# Side-chain changes in a minibinder for a SET domain protein

The starting design is a 79-residue minibinder modelled against a SET domain-containing protein from the Microgenomates group.

Target: MLSLPFKIDLSPTLKIRSIIATRDIKKNEIIERCPVILLDIKQEEALKQTVLWKYYFEWDETHHAIVLGYGAIINHSFTPNARYIHDYENMYLVFKAFKNIKKDEEITVNYNYYPNNQDELDSYLLDFNDHFPGK

Starting binder: MAKKQRSRYRLKKFPKEQVKTIEESEEFLEFFEEEIEDNRELLKKAKSPKIRKFLEKELKKLEEIYPEAKEHFEKLKKS

Predicted starting complex, target first:
Amino acid sequence: MLSLPFKIDLSPTLKIRSIIATRDIKKNEIIERCPVILLDIKQEEALKQTVLWKYYFEWDETHHAIVLGYGAIINHSFTPNARYIHDYENMYLVFKAFKNIKKDEEITVNYNYYPNNQDELDSYLLDFNDHFPGK
Amino acid sequence: MAKKQRSRYRLKKFPKEQVKTIEESEEFLEFFEEEIEDNRELLKKAKSPKIRKFLEKELKKLEEIYPEAKEHFEKLKKS
């Protein structure tokens, strides 16, 4: 019995964790409201020394955010089915379905924000060898 | 070197070159309609004057893009 509309599963070809719908999710349904930990942009150099450099979200002009929850592991797509909204006052990043999502479909966002943004991603987001904890 | 962040909104103008088909244009409009609606709701609930001013600024940017996106969609439907 799941309280969340998704589960973690590994991509067989990319060897990365994926977020997969466990039921149909309706357009505009909230997938997850994730609390965030804010980091002042002045701390950016320290962040670069950690694996969290692969996972932070932009927050505002002077902060980055570390998302607490499964939303932090949502993968990129240029044809996304989800989007994220900054709740600045309450310090949440809210993930919502942008399209109807069928059971067993991967939930994705465009890391460049809007769905048509074809800007190139940096290759380090494709490096899944986080040697550290599993080795 | 390059920025590998999950970005926030940064558009200054409608990205016409990235939105070429009727389906892409409709999708763009739906995305921005939903973003505008969500930001309006956040603004209604916001108590901090600083947050309210920030949200008003962000909402204005979204609302300036939307008419261009709609005009583009209408042109694509006619071609």

The binder's long N-terminal loop runs past target Glu58 and Tyr111 to Asn117. Its first helix covers target Arg83, Phe98 and Pro115, and its second rests on target Tyr88.

Every structure and effect described here is computed, not measured. Each mutant is built on and compared with the incumbent, the best design so far. Changed residues are the binder's, and the partners they touch are the target's.

## Y9H/L11A/E24P

In the binder's loop, Tyr9 rests on target Tyr113 and Leu11 on Tyr114, while Glu24 in the first helix grazes Asn116. What does Y9H/L11A/E24P do to predicted affinity?

Result: Lowers it sharply. The binder shifts, with His9 hydrogen-bonding to target Tyr56 and Ala11's backbone to Tyr84; Pro24 still grazes Asn116. Losing leucine's nonpolar bulk may loosen the loop, and proline may strain the helix.

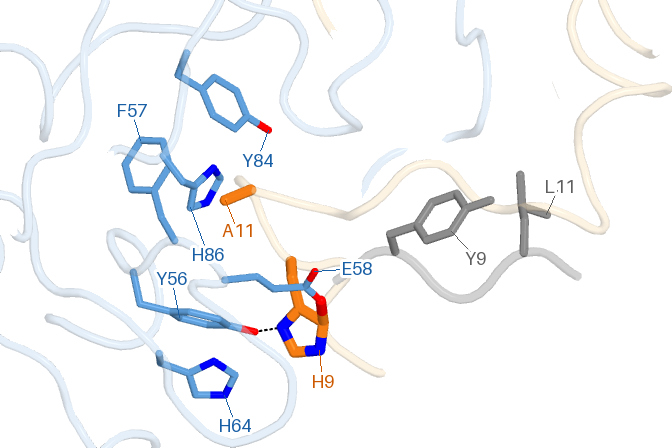
Y9H and L11A near target Tyr56 and Tyr84, with old side chains gray, new ones orange and target residues blue. Each close-up shows one of several predicted models, with close polar atoms joined by dashes; the text goes by what most predictions agree on, which may be fewer bonds.

## R8D/Y9H/E30Y

Loop residues Arg8 and Tyr9 touch target Glu58/Asp60 and Tyr113 respectively, and helical Glu30 pairs with Lys27. Is R8D/Y9H/E30Y predicted to compromise binding?

Result: Yes, binding is compromised. Asp8 turns to target Asn117, His9 keeps Tyr113, and Tyr30 lies against Lys27 and Phe98. The salt bridges of binder Glu30 and Glu34 disappear, which may explain the decline.

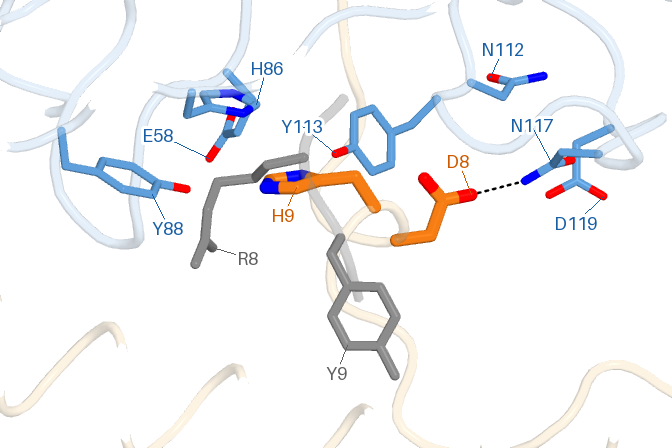
R8D and Y9H with target Glu58, Tyr113 and Asn117.

## F31L/E34W/A46G

On the first helix, Phe31 nestles among target Arg83, Phe98, Tyr113, Tyr114 and Pro115, and Glu34 pairs with Lys27 and Arg83. Loop residue Ala46 skims Glu89. Is modelled complex formation favoured or disfavoured by F31L/E34W/A46G?

Result: Strongly disfavoured. No reliable placement emerges, so new contacts are unknown. Leucine may underfill the aromatic pocket, and tryptophan cannot form salt bridges.

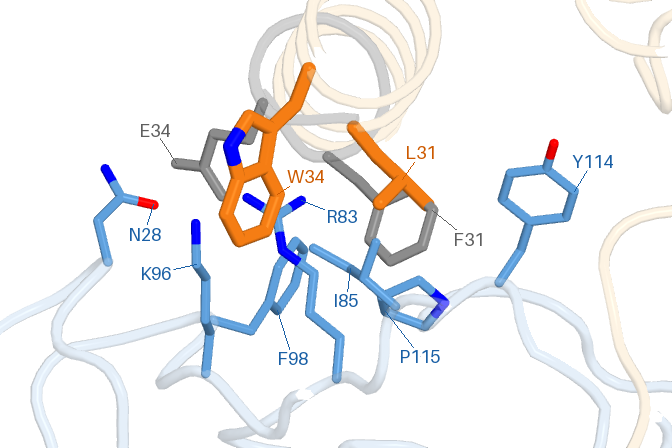
F31L and E34W with target Arg83, Phe98 and Tyr114.

## R6Q/R8I/F31W

Loop residue Arg6 contacts target Tyr55, Phe57, Glu58, Ala72 and Tyr111, Arg8 lies on Glu58 and Asp60, and Phe31 fills its pocket. Up, down or flat: how does R6Q/R8I/F31W affect predicted binding?

Result: Roughly flat. Trp31 keeps all five pocket partners, suggesting room for a larger ring. Gln6 makes backbone hydrogen bonds to target Tyr84 and Tyr111, Ile8 meets Tyr88 and Tyr113, and binder Gln5 takes over some of Arg6's contacts.

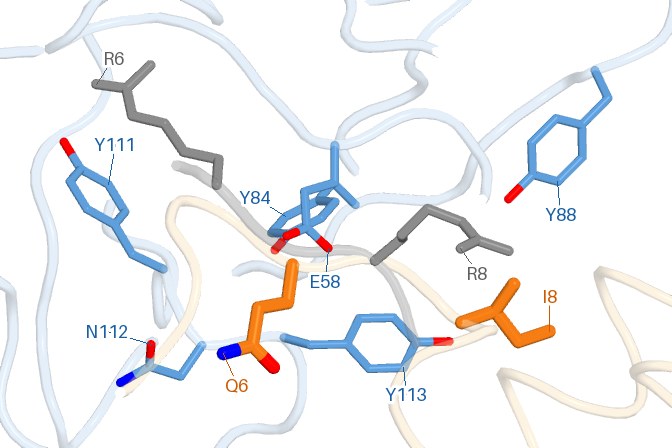
R6Q and R8I with target Tyr84, Tyr88, Tyr111 and Tyr113.

## R6H/E27M/F31L

Arg6 reaches target Tyr55 and Tyr111. On the first helix, Glu27 lies on Phe98 and Pro115 and pairs with Lys99, beside the Phe31 pocket. Would R6H/E27M/F31L be expected to mature affinity?

Result: No, it erodes predicted affinity severely, and the binder's position is too uncertain to read. Both mutants carrying F31L behave this way, implicating the lost ring without isolating it.

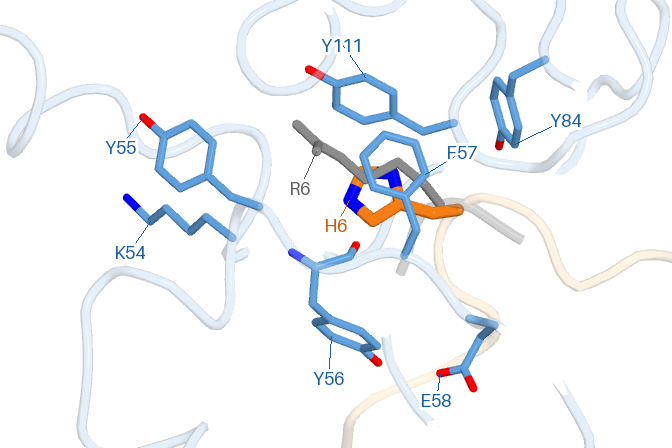
R6H with target Tyr55, Phe57 and Tyr111.

## E30Y/F31A/L55V

Glu30 pairs with target Lys27, Phe31 occupies the pocket, and Leu55 on the second helix leans on Tyr88. What does E30Y/F31A/L55V do to predicted affinity?

Result: Lowers it greatly. Ala31 reaches only target Phe98 and Pro115, Val55 hardly reaches Tyr88, and Tyr30 rests on Lys27 and Phe98. The smaller side chains probably leave gaps at two nonpolar patches.

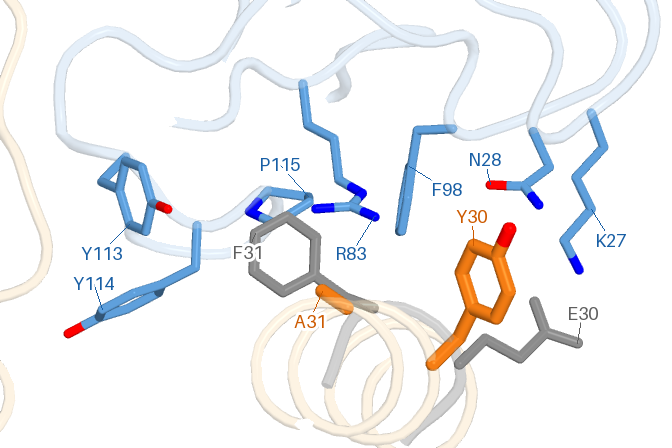
F31A and E30Y with target Lys27, Phe98 and Pro115.

## M1S/S7P/E34Q

Terminal Met1 has no lasting partner. Loop residue Ser7 touches target Asn112 and bonds through its backbone to Tyr84 and Tyr111, while Glu34 pairs with Lys27 and Arg83. Is M1S/S7P/E34Q predicted to compromise binding?

Result: It isn't; predicted binding strengthens, and this mutant becomes the incumbent. Ser1 stays free and Pro7 only brushes target Glu58. Gln34 fits against Asn28, Arg83 and Phe98, hydrogen-bonding to Arg83 and the Phe98 backbone. An amide both donates and accepts hydrogen bonds, which may suit this spot, though no change is tested alone.

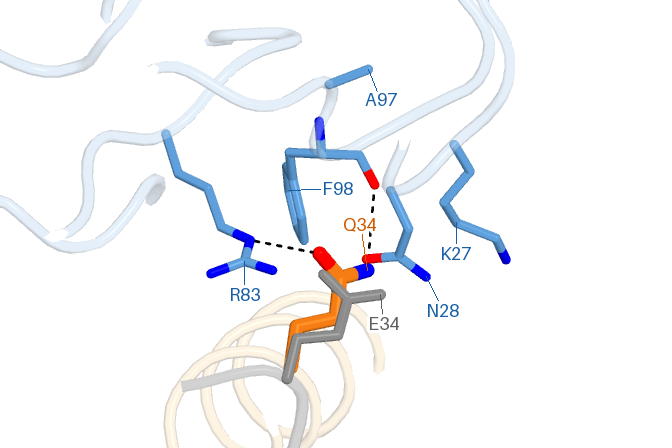
E34Q with target Asn28, Arg83 and Phe98.

## K3W/V19Q/E27F

In the loop, Lys3 grazes target Asp122 and Val19 rests on Asn116. Glu27 touches Phe98, Lys99, Pro115 and Asn116. Is modelled complex formation favoured or disfavoured by K3W/V19Q/E27F?

Result: Heavily disfavoured. Trp3 makes little contact, Gln19 hydrogen-bonds to target Asn116, and Phe27 spreads onto Thr79 and Pro80. Binder Pro15 and Phe28 leave target Tyr114, so the added bulk may disturb neighbouring packing.

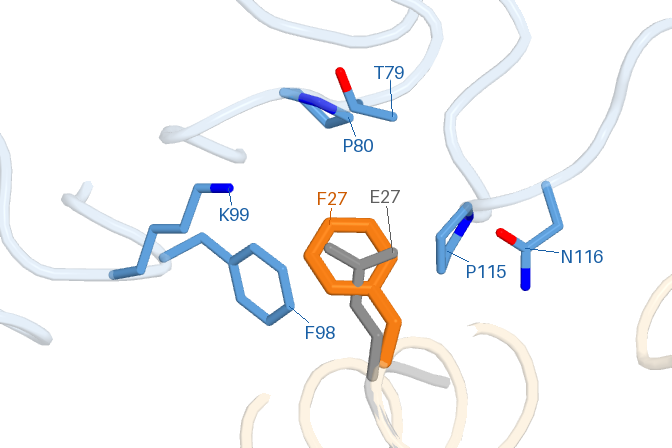
E27F with target Thr79, Pro80, Phe98 and Pro115.

## Y9I/Q18N/E35F

In the loop, Tyr9 now skims target Tyr88, and Gln18 touches Tyr114 and hydrogen-bonds to Gln118 and Asp119. Helical Glu35 bonds to Arg83 and Tyr113. Up, down or flat: how does Y9I/Q18N/E35F affect predicted binding?

Result: Far down. Ile9 meets target Glu58, the shorter Asn18 bonds only to Tyr114, and Phe35 lies on Ile85 and Tyr113. Packing apparently cannot replace the lost polar bonds.

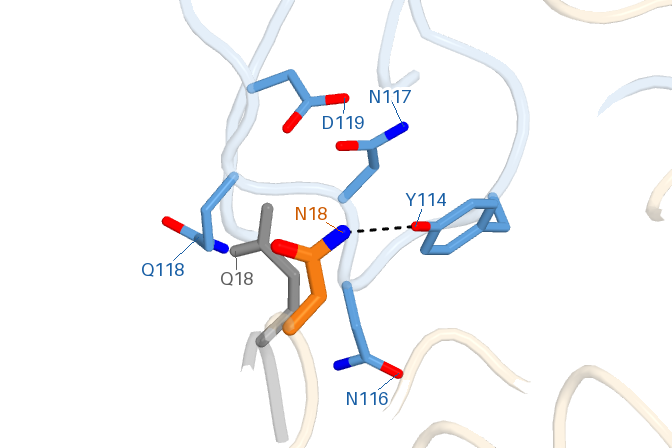
Q18N with target Tyr114, Gln118 and Asp119.

## P7S/R8P/V19E

Along the loop, Pro7 brushes target Glu58, Arg8 lies on Glu58 and Tyr113, and Val19 on Asn116. Would P7S/R8P/V19E be expected to mature affinity?

Result: No, it erodes predicted affinity. Ser7 touches target Glu58, Pro8 meets His86 and Tyr113, and Glu19 hydrogen-bonds to Asn116. The likely cost lies nearby: binder Pro15 leaves Tyr114, and Gln18 loses two hydrogen bonds.

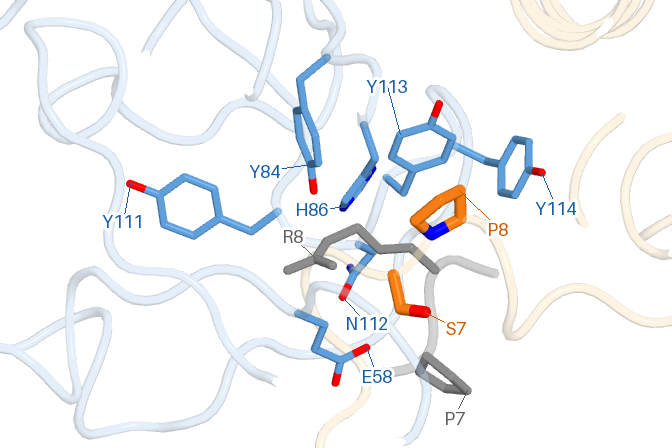
R8P and P7S with target Glu58, His86 and Tyr113.

## A2S/R8S/R10V

In the loop, Ala2 is free, Arg8 touches target Glu58 and Tyr113, and Arg10 pairs with Glu58. What does A2S/R8S/R10V do to predicted affinity?

Result: Leaves it about unchanged. The binder shifts, Ser2 skims target Asp122 and Tyr124, and Ser8 has no lasting partner. Val10 settles on Tyr113 and Tyr114 and binder Lys4 bonds to the Glu58 backbone, perhaps offsetting the lost salt bridge.

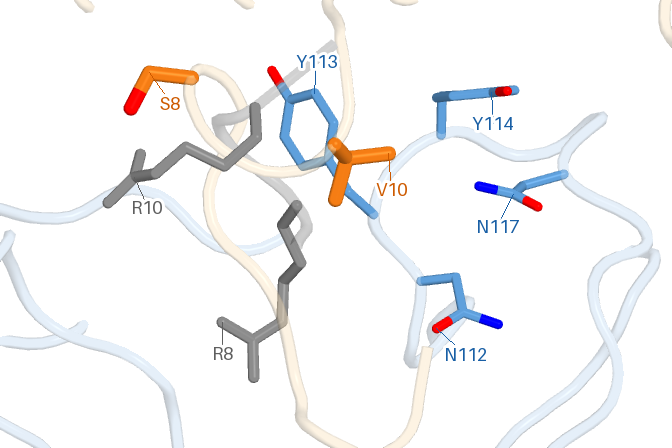
R8S and R10V with target Tyr113 and Tyr114.

## S1H/L11K/E35N

Terminal Ser1 is free, Leu11 rests on target Tyr114, and Glu35 bonds to Arg83 and Tyr113. Is S1H/L11K/E35N predicted to compromise binding?

Result: Yes, severely. Neither His1 nor Lys11 finds a stable partner. Asn35 keeps the hydrogen bond to target Tyr113 but not the salt bridge. Positions 11 and 35 appear to need nonpolar bulk and negative charge respectively, though their effects are entangled.

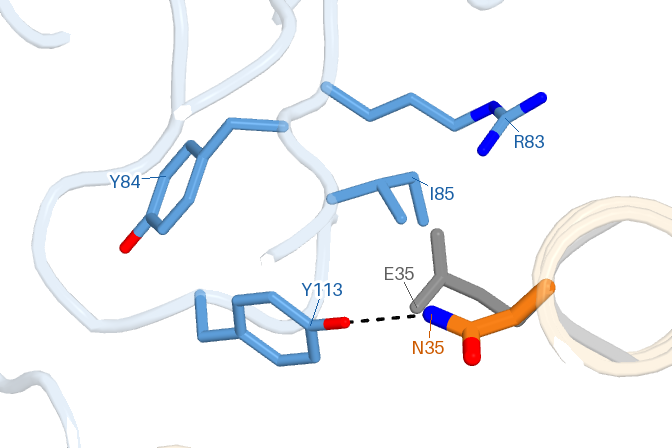
E35N with target Arg83 and Tyr113.

## Q5N/Q18I/F28Y

Loop residue Gln5 lies on target Tyr111 and Leu125, Gln18 bonds to Gln118 and Asp119, and helical Phe28 touches Tyr114. Is modelled complex formation favoured or disfavoured by Q5N/Q18I/F28Y?

Result: Disfavoured. The binder shifts, leaving Asn5 with glancing contacts, while Tyr28 touches target Tyr114 and Asn116. Ile18 only grazes Asn116, and its side chain cannot hydrogen-bond, a plausible cost.

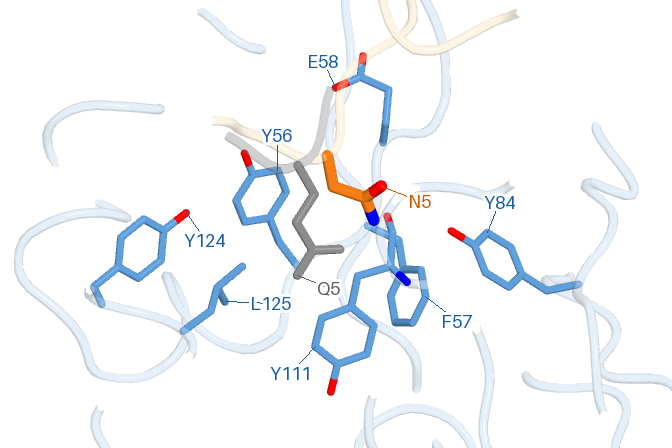
Q5N with target Glu58, Tyr111 and Leu125.

## Q5G/E27I/F54L

Gln5 lies on target Tyr111 and Leu125, Glu27 touches Phe98, Lys99, Pro115 and Asn116, and Phe54 on the second helix leans on Tyr88. Up, down or flat: how does Q5G/E27I/F54L affect predicted binding?

Result: Up, making this the incumbent. Ile27 gives up the polar bonds but keeps target Phe98 and Pro115, and Leu54 keeps Tyr88. Gly5 hardly touches Tyr111, but binder Arg6 and Tyr9 gain hydrogen bonds to the Tyr111 and Asp60 backbones. Glycine may let the loop settle and compact isoleucine may suit its nonpolar patch, but the credit cannot be divided.

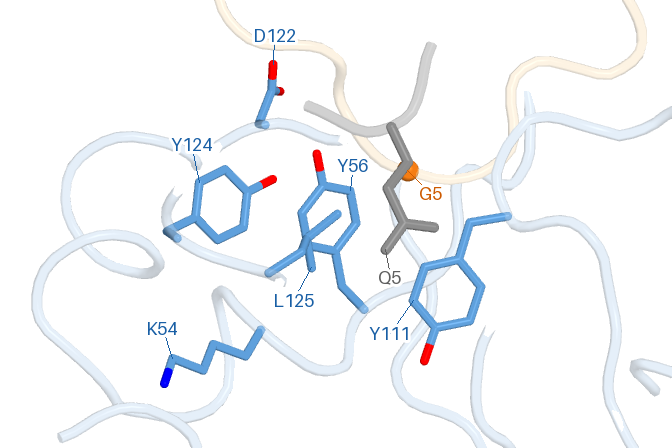
Q5G with target Tyr111 and Leu125.

## R6P/P15V/F31Y

In the loop, Arg6 bonds backbone to backbone with target Tyr111 and Pro15 rests on Tyr114, while Phe31 fills the pocket. Would R6P/P15V/F31Y be expected to mature affinity?

Result: No, it erodes predicted affinity sharply. The binder shifts, Pro6 moves to target Tyr113, and Val15 loses contact. Tyr31 stays in the pocket, hydrogen-bonding to Tyr113. Proline lacks a backbone NH, so the loop may be more to blame than the added hydroxyl.

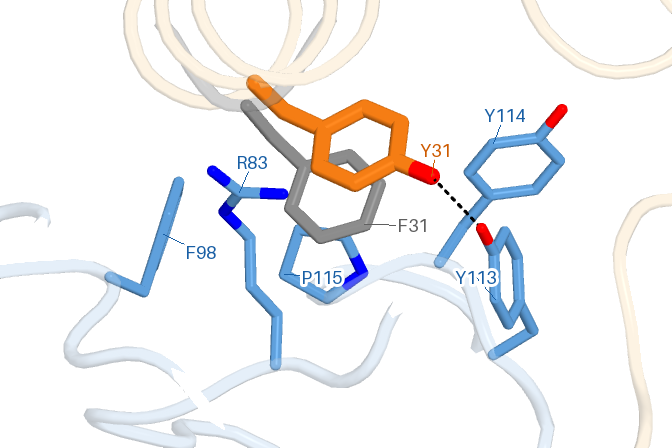
F31Y with target Arg83, Phe98 and Tyr113.

## K4S/R10K/F28L

Loop residue Lys4 grazes target Tyr56 and Glu58, Arg10 pairs with Glu58, and Phe28 lies on Tyr114 and Asn116. What does K4S/R10K/F28L do to predicted affinity?

Result: Lowers it. Ser4 touches little and Lys10 loses the salt bridge, while Leu28 keeps both partners and adds target Pro115. The binder shifts and Arg6 releases Tyr111, suggesting a less securely held loop.

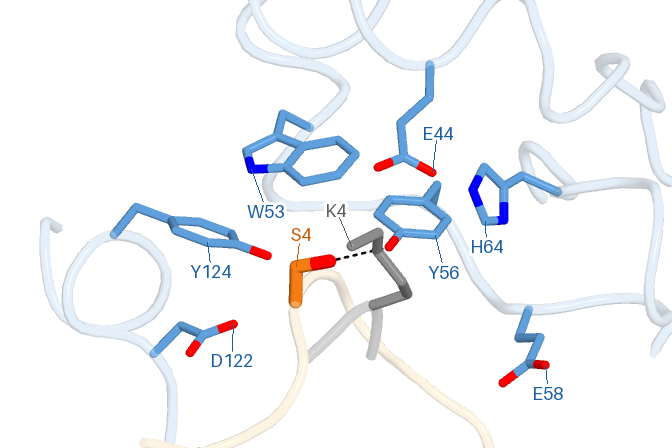
K4S with target Trp53, Tyr56 and Tyr124.

## What this target wants

The best design carries M1S/Q5G/S7P/E27I/E34Q/F54L and is predicted to bind better than the start, with a confidently modelled interface.

Final binder: SAKKGRPRYRLKKFPKEQVKTIEESEIFLEFFEQEIEDNRELLKKAKSPKIRKLLEKELKKLEEIYPEAKEHFEKLKKS

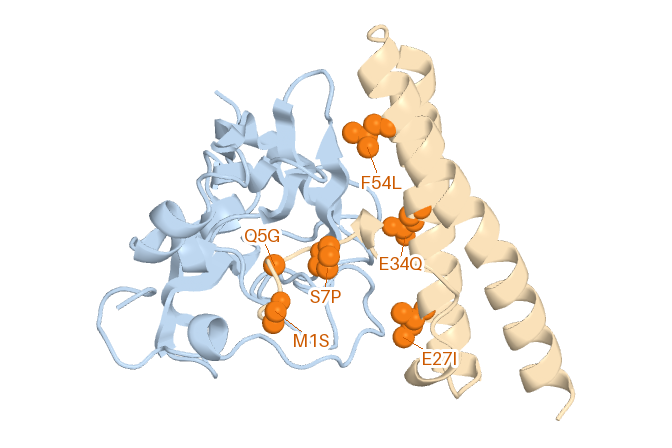
The final complex, with target pale blue, binder pale orange and changed side chains as orange spheres.

Because changes come in threes, each preference is an inference. The predictions favour a large aromatic at binder position 31, among target Arg83, Phe98 and Tyr113 to Pro115: phenylalanine, with tryptophan apparently tolerated. Around it they favour isoleucine at 27, phenylalanine at 28, glutamine at 34, and acids at 30, 35 and 38 facing target Lys27, Arg83 and Lys96.

In the binder's loop, they favour Leu11 and Pro15 against target Tyr114, a long hydrogen-bonding Gln18, and a position 6 backbone able to bond to target Tyr111. Positions 8 and 10 can lose their arginines when other contacts compensate. On the second helix, nonpolar residues at 51, 54 and 55 cover target Tyr88.

The predictions count against leucine or alanine at 31, losing the charge at 35, shortening Gln18 or making it nonpolar, and stripping the packing from target Tyr114.